# Tuning an antibody Fv against Psb28

The target is Psb28 from the red alga *Cyanidioschyzon merolae*, a small protein associated with photosystem II assembly. The site spans a helix, neighboring strands and the C-terminal tail.

Target sequence: MASIQFIQGVDEDIIPTVRLTRSRDGQTGTAVFRFVQPKLLQQQGEITGMYMIDEEGEIVTREVQAKFVNGQPQIIEALYVMKNAQAWERFMRFMNRYAEAKGLSFQRS

Starting Fv: VH: QVQLVQSGAEVKKPGSSVKVSCKASGGDFDVYIFSWVRQAPGQGLEYLGWIFPFWDKAKYNEKFKGRVTITADKSTSTAYMELSSLRSEDTAVYYCARDDEIFFEDPDLAYWGQGTMVTVSS VL: DVVMTQSPLSLPVTLGQPASISCRSSQSLLHNNENNYLYWFQQRPGQSPRRLIYKASNRDSGVPDRFSGSGSGTDFTLKISRVEAEDVGVYYCMQSVQGPVTFGQGTKLEIK

The predicted pose of the binder on its target:
Amino acid sequence: MASIQFIQGVDEDIIPTVRLTRSRDGQTGTAVFRFVQPKLLQQQGEITGMYMIDEEGEIVTREVQAKFVNGQPQIIEALYVMKNAQAWERFMRFMNRYAEAKGLSFQRS
Amino acid sequence: QVQLVQSGAEVKKPGSSVKVSCKASGGDFDVYIFSWVRQAPGQGLEYLGWIFPFWDKAKYNEKFKGRVTITADKSTSTAYMELSSLRSEDTAVYYCARDDEIFFEDPDLAYWGQGTMVTVSS
Amino acid sequence: DVVMTQSPLSLPVTLGQPASISCRSSQSLLHNNENNYLYWFQQRPGQSPRRLIYKASNRDSGVPDRFSGSGSGTDFTLKISRVEAEDVGVYYCMQSVQGPVTFGQGTKLEIK
């Protein structure tokens, strides 16, 4: 089942917002994930990346930042760079499976 | 810079079908949701449904399910809405709208076409 | 379906005076990502709708700063701090938190 993890073996249940951009020539793109008060804030362990996991394996980004409000980490942002059309297709397959697994309104109605 | 240009006005007889086109320019086509909304004369806005062209996946307001079909042609960057079994109460301006946010978000209807008047009369 | 209720439905306003339009939803529009999926549109006579405000309080590019949105959950407000002649038209709120997308009935703003 498709999932997002910051700590291996621990599913993140908070649903992120995702902002996509694509280069004018269609060869590259980025996705920015934003998690508000994610489950990982209550976890012990070193965060080394964001893992997007489905039946095809995993997609990993190391570009993960915590954003602090009043000295407490409240938001996690992750940046994923897609370097070619194959990366786009793989990412889009993951996102579709993830949306289905989470019962998002894009998929439910 | 994003532009949505719709096909011209149509006059239809009851029982027939109409297919309205919406050609998008000024950005990517396949990774944004396109919505269809209608407005009967002097009335408010009524949502018909949407399409995500990348997966050719469409969802419909259940009020119109069975009569409305929403499609997209990625090669021409054009979305389509077809309404069948037309009745006089289907007389309305039909709008397409494109999201500003990516496919993963719920619809936000950032950009609108100019509208297509569809008149159903005997 | 989520029911969107606007008040007032007719709003005559003197030029230069403030205007306020209320929108109430039958269910919360607040998503667990902290956003309210509430949008405001303006439709000038004879024109297509134009989005003014997205996610309750964010002005779109090119929208004058006399327009502001506020509220959360089920109660939302669109304010125009000083009404101008070009503001004549019908204003709609819209939710997209739960399908199908639904609109309020519209508020017709007129200069009296």
């Amino acid at each position: 089942m498709a999932s997002i993890q910051f700590i291996q073996g621990v599913d993140e249940d908070i649903i992120p917002t995702v902002r996509l951009t694509r280069s004018r020539d269609g060869q590259t793109g980025t996705a920015v994930f934003r998690f508000v008060q994610p489950k990982l804030l209550q976890q012990q362990g070193e965060i080394t990346g964001m893992y997007m996991i489905d039946e095809e394996g995993e997609i990993v980004t190391r570009e993960v930042q915590a954003k602090f409000v009043n000295g407490q980490p409240q938001i996690i942002e992750a940046l994923y760079v897609m370097k070619n059309a194959q990366a786009w297709e793989r990412f889009m397959r993951f996102m579709n499976r993830y949306a289905e697994a989470k019962g998002l309104s894009f998929q439910r109605s | 810079q994003v532009q949505l240009v719709q096909s011209g006005a149509e006059v239809k007889k009851p029982g027939s079908s109409v297919k309205v086109s919406c050609k998008a320019s000024g950005g990517d086509f396949d990774v944004y949701i396109f919505s269809w909304v209608r407005q009967a004369p002097g009335q408010g806005l009524e949502y018909l449904g949407w399409i995500f062209p990348f997966w050719d996946k469409a969802k419909y307001n259940e009020k119109f399910k069975g009569r409305v079909t929403i499609t997209a042609d990625k090669s021409t960057s054009t979305a389509y809405m077809e309404l069948s079994s037309l009745r006089s109460e289907d007389t309305a301006v039909y709008y397409c709208a494109r999201d500003d946010e990516i496919f993963f978000e719920d619809p936000d209807l950032a950009y609108w076409g100019q509208g297509t008047m569809v008149t159903v009369s005997s | 379906d989520v029911v969107m209720t606007q008040s007032p439905l007719s709003l005559p306003v003197t030029l230069g005076q403030p205007a306020s339009i209320s929108c109430r939803s039958s269910q919360s529009l607040l998503h667990n990502n902290e956003n309210n999926y509430l949008y405001w549109f303006q439709q000038r006579p004879g024109q297509s709708p134009r989005r003014l405000i997205y996610k309750a309080s964010n002005r779109d590019s090119g929208v004058p700063d006399r327009f502001s949105g506020s509220g959360s959950g089920t109660d939302f407000t669109l304010k125009i701090s000083r009404v101008e002649a070009e503001d004549v038209g019908v204003y709609y709120c819209m939710q997209s938190v739960q399908g199908p997308v639904t609109f309020g009935q519209g508020t017709k703003l007129e200069i009296k």

All structures and effects described here are model predictions, and none has been tested experimentally. Residues are numbered sequentially along each chain, not by an antibody scheme. Each design is made from the best design so far and compared with it, and its replacements carry forward only if it ranks higher.

## Heavy-chain CDR-H2 and CDR-H3

Heavy-chain F103E renders the Fv less potent in predicted binding. The phenylalanine rests against target M92, M95 and F106, a hydrophobic patch where helix and tail meet. Glutamate plausibly fits poorly there, since burying a charge is costly, and the variant cannot be placed reliably on the target.

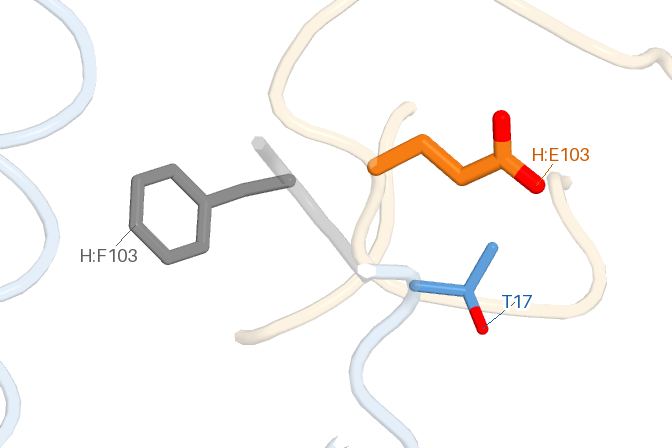
Heavy-chain F103E near target T17, with the old binder laid onto the new pose, the old side chain gray, the new one orange and target residues blue. The close-ups each come from a single predicted structure, whose polar contacts are dashed; the description keeps to bonds found in a majority of the models.

For the heavy-chain variant K57T/E101W, predicted affinity decreases. Heavy-chain K57 hydrogen-bonds to target Q107, while heavy-chain E101 only grazes target R19. Threonine may be too short and tryptophan too bulky, but the new pose is uncertain and the two effects cannot be separated.

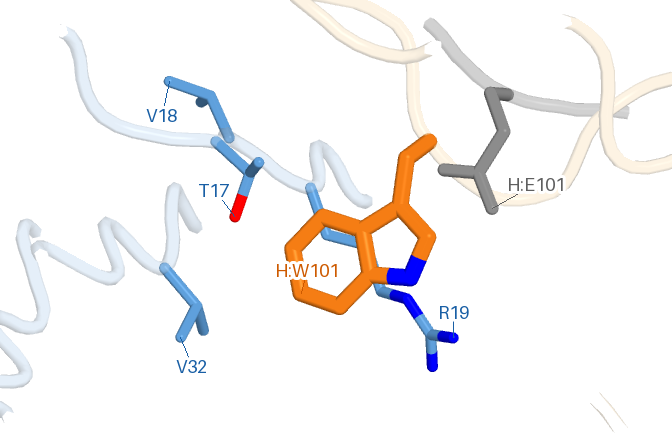
Heavy-chain E101W with target T17, V18, R19 and V32.

The next replacement is heavy-chain W55L, and the computed outcome is a decline in binding. The broad tryptophan ring lies against target M92, N96 and F106. Leucine is also hydrophobic but probably covers too little of this surface, and no dependable pose emerges. The starting Fv remains the best design so far.

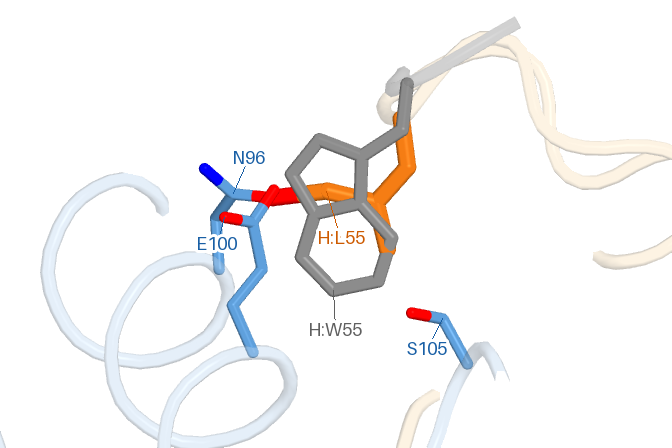
Heavy-chain W55L with target N96, E100 and S105, the old binder overlaid on the new pose.

Following heavy-chain F54Y/F103E, the Fv is expected to bind far more tightly. Tyrosine keeps the phenylalanine's contact with target M92 and adds both packing and a hydrogen bond with target W88. The pose shifts, and heavy-chain position 103 trades the hydrophobic patch for a salt bridge to target R19. Heavy-chain K57 also pairs with target E100, and heavy-chain I102 bonds backbone to backbone with target L20, although some packing elsewhere is lost.

F103E alone is unfavorable, so the tyrosine may support a pose in which the glutamate can reach a partner. Both replacements carry forward.

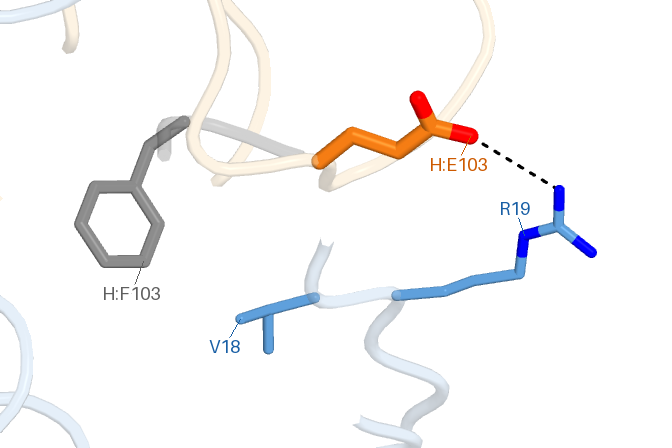
Heavy-chain F103E with target V18 and R19, the old binder overlaid on the new pose.

Heavy-chain P107L, applied to this design, yields about the same predicted affinity. Proline has no consistent contact, whereas leucine reaches target F106. Other contacts form too, but the bridge from heavy-chain E103 to target R19 disappears, perhaps cancelling the gains. The replacement is not kept.

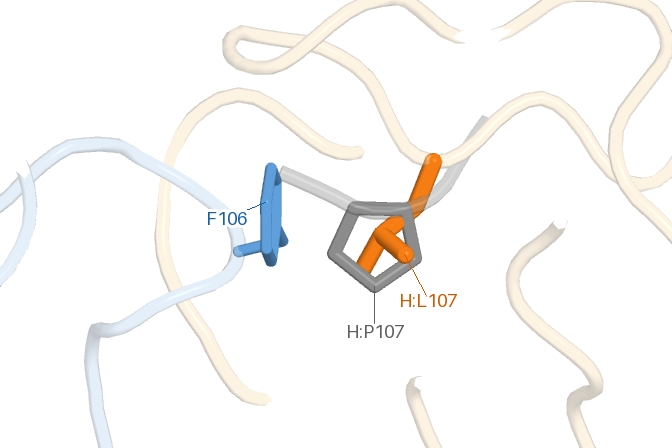
Heavy-chain P107L beside target F106.

With heavy-chain W55T and light-chain N32Y together, modelled association deteriorates sharply. The tryptophan covers target M92, M95, N96 and F106, while the asparagine merely brushes target D13, I14 and I15. The variant has no trustworthy pose. Losing the large ring is a plausible cause, as with W55L, but the light-chain replacement may contribute.

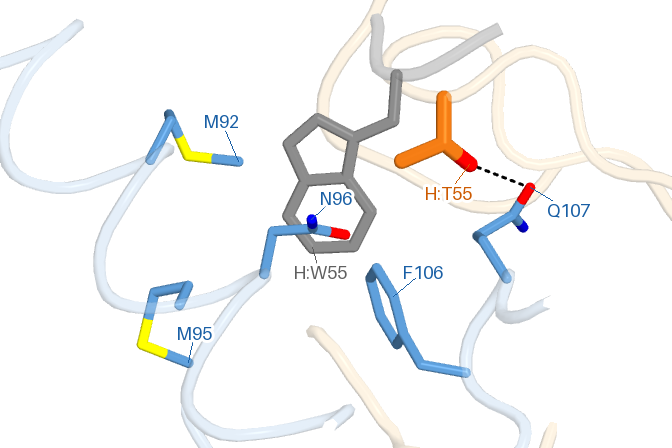
Heavy-chain W55T with target M92, M95, N96, F106 and Q107.

Heavy-chain E103F, a reversion, makes the Fv a weaker predicted binder. The pose shifts as phenylalanine returns to target M92, M95 and F106, and its backbone hydrogen-bonds to target S105. The salt bridge to target R19 is gone, and heavy-chain I33, F52 and W55 each lose contact with part of the patch. With heavy-chain Y54 present, then, glutamate is preferred, possibly because it leaves the patch to these other side chains.

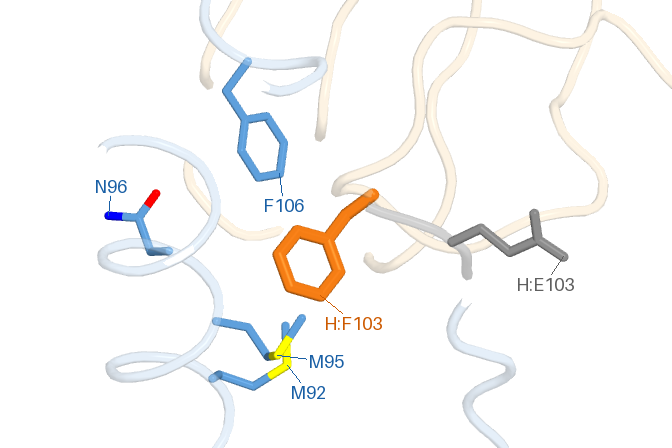
Heavy-chain E103F with target M92, M95, N96 and F106, the old binder overlaid on the new pose.

In the heavy-chain variant K57Y, computed affinity falls steeply. Lysine hydrogen-bonds to target N96 and Q107 and forms a salt bridge with target E100. Tyrosine lacks the charge and flexibility that seem to suit this polar edge, and the pose becomes unreliable.

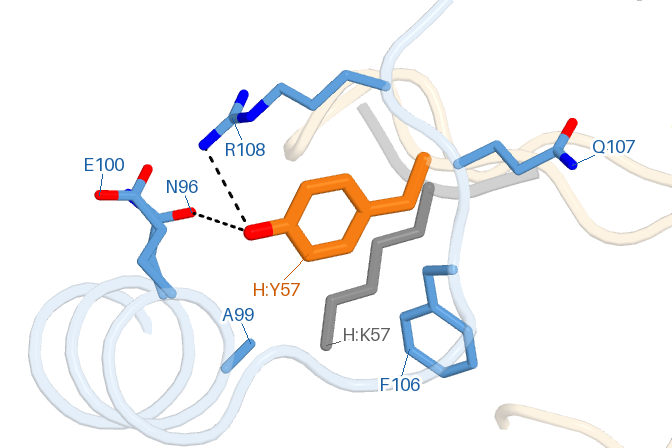
Heavy-chain K57Y with target N96, E100, Q107 and nearby residues, the old binder overlaid on the new pose.

Heavy-chain D106F comes next, and the result is a large decline in predicted binding. Aspartate only skims target S105 and F106, and phenylalanine does little more at target S105 and R108. Elsewhere, new contacts form with the tail, but heavy-chain E101 loses its salt bridge to target R19 and heavy-chain I102 its backbone bond to target L20. The bulky ring may disturb how CDR-H3 lies along the strand.

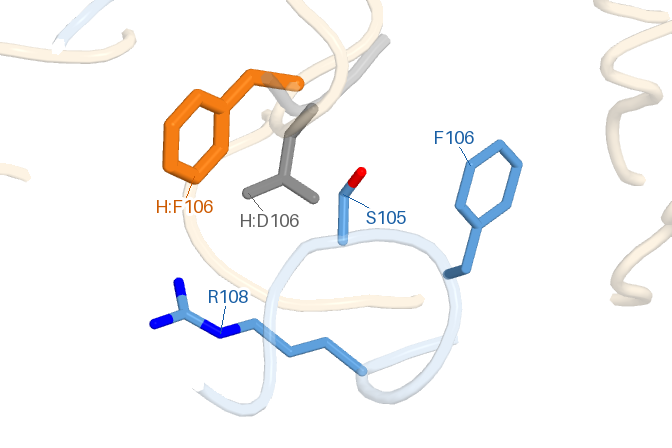
Heavy-chain D106F with target S105, F106 and R108.

## Light-chain CDR-L1

After light-chain N32I, the Fv is expected to bind much less tightly. Both side chains make only glancing contact, asparagine with target D13, I14 and I15, and isoleucine with target I14 and S109, so local contacts do not explain the drop. It may reflect a shift in pose that takes heavy-chain I33 and F52 off target F106 and breaks the bridge from heavy-chain K57 to target E100.

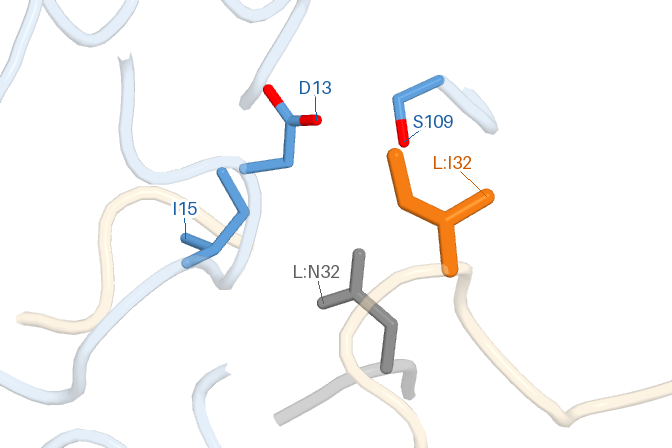
Light-chain N32I with target D13, I15 and S109.

Light-chain H31Y yields a tighter predicted binder. Histidine sits against target I15, whereas tyrosine lies against target S105 and R108 and hydrogen-bonds to the arginine. Its longer, hydroxyl-tipped side chain appears to suit the polar tail. Light-chain E34 also gains a salt bridge with target R34. H31Y joins heavy-chain F54Y/F103E in the best design so far.

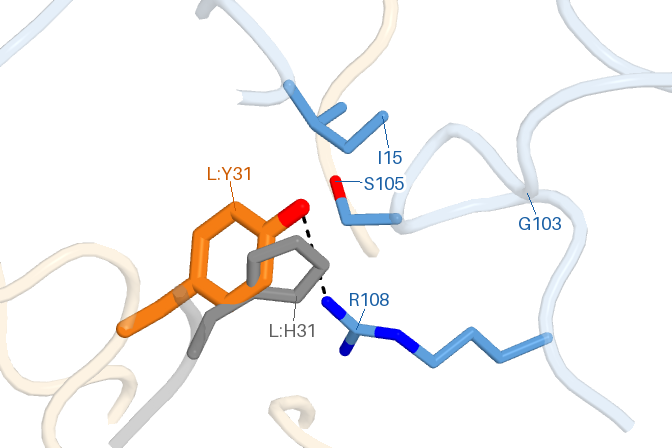
Light-chain H31Y with target I15, G103, S105 and R108.

## Along the target's C-terminal tail

With heavy-chain E105G and light-chain V97L, modelled association seems to deteriorate, though this is not certain. The glutamate has only faint contacts here, and glycine adds backbone bonds to target S105 and Q107. Leucine leans on target R108 in place of valine's backbone hydrogen bond, and heavy-chain K59 loses a bond to the backbone of target Q107. The losses may outweigh the gains, and neither replacement is kept.

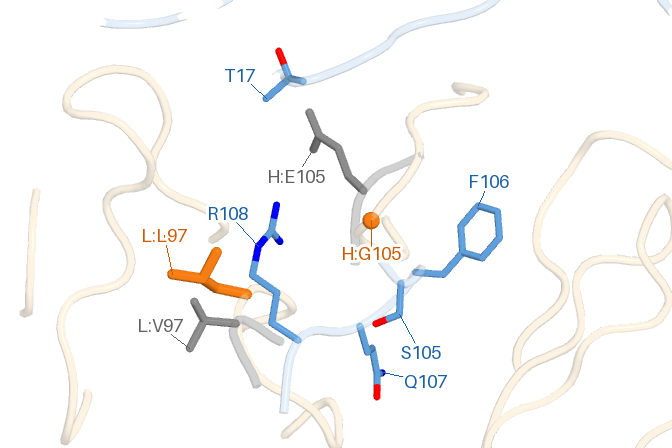
Heavy-chain E105G and light-chain V97L with target T17, S105, F106, Q107 and R108.

Heavy-chain P107L, tried again, renders the Fv more potent in predicted binding. Where proline makes no lasting contact, leucine settles against target F106 and Q107, and heavy-chain W50 also gains packing on Q107. This time the bridge from heavy-chain E103 to target R19 survives. The two backgrounds differ only by light-chain H31Y, which may hold the tail where leucine can use it. P107L carries forward.

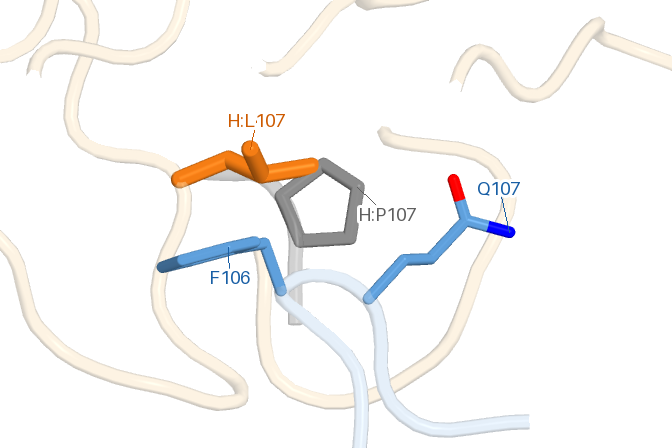
Heavy-chain P107L with target F106 and Q107.

For heavy-chain F52L/E105G, predicted affinity decreases. Leucine keeps the phenylalanine's contact with target F106 but misses target M92. Heavy-chain E105 is by now well engaged, lying against target L104 and R108, bonding to the tail's backbone and forming a salt bridge with R108. Glycine offers only backbone bonds. Either smaller residue could be responsible, and neither is kept.

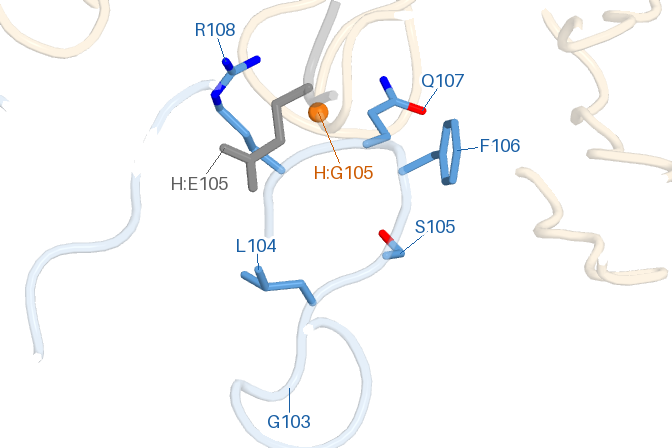
Heavy-chain E105G with target residues G103 through R108.

## The whole interface

The best design overall carries heavy-chain F54Y/F103E/P107L and light-chain H31Y. Its interface is confidently modelled, and its predicted binding is far better than that of the starting Fv.

Final Fv: VH: QVQLVQSGAEVKKPGSSVKVSCKASGGDFDVYIFSWVRQAPGQGLEYLGWIFPYWDKAKYNEKFKGRVTITADKSTSTAYMELSSLRSEDTAVYYCARDDEIEFEDLDLAYWGQGTMVTVSS VL: DVVMTQSPLSLPVTLGQPASISCRSSQSLLYNNENNYLYWFQQRPGQSPRRLIYKASNRDSGVPDRFSGSGSGTDFTLKISRVEAEDVGVYYCMQSVQGPVTFGQGTKLEIK

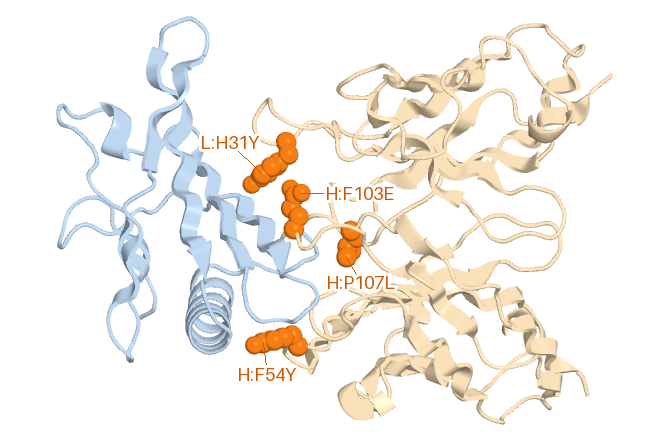
The final complex, with the target pale blue, the binder pale orange and side chains that differ from the start as orange spheres.

The predictions favor broad hydrophobic cover over target M92, M95 and F106, supplied by heavy-chain W50, F52, W55, F104 and L107. Heavy-chain position 54 suits a ring that can also hydrogen-bond to target W88.

Around that core, they favor complementary charges: heavy-chain K57 opposite target E100, heavy-chain E101 and E103 opposite target R19, and heavy-chain E105 opposite target R108, which also meets the ring of light-chain Y31. Backbone hydrogen bonds tie CDR-H3 to both strand and tail.

They disfavor shrinking heavy-chain W55, removing the charge of heavy-chain K57, and placing bulky hydrophobic residues at heavy-chain D106 or light-chain N32, however slight those residues' contacts look. Some preferences depend on context: heavy-chain E103 is favored once heavy-chain Y54 is present, and heavy-chain L107 once light-chain Y31 is.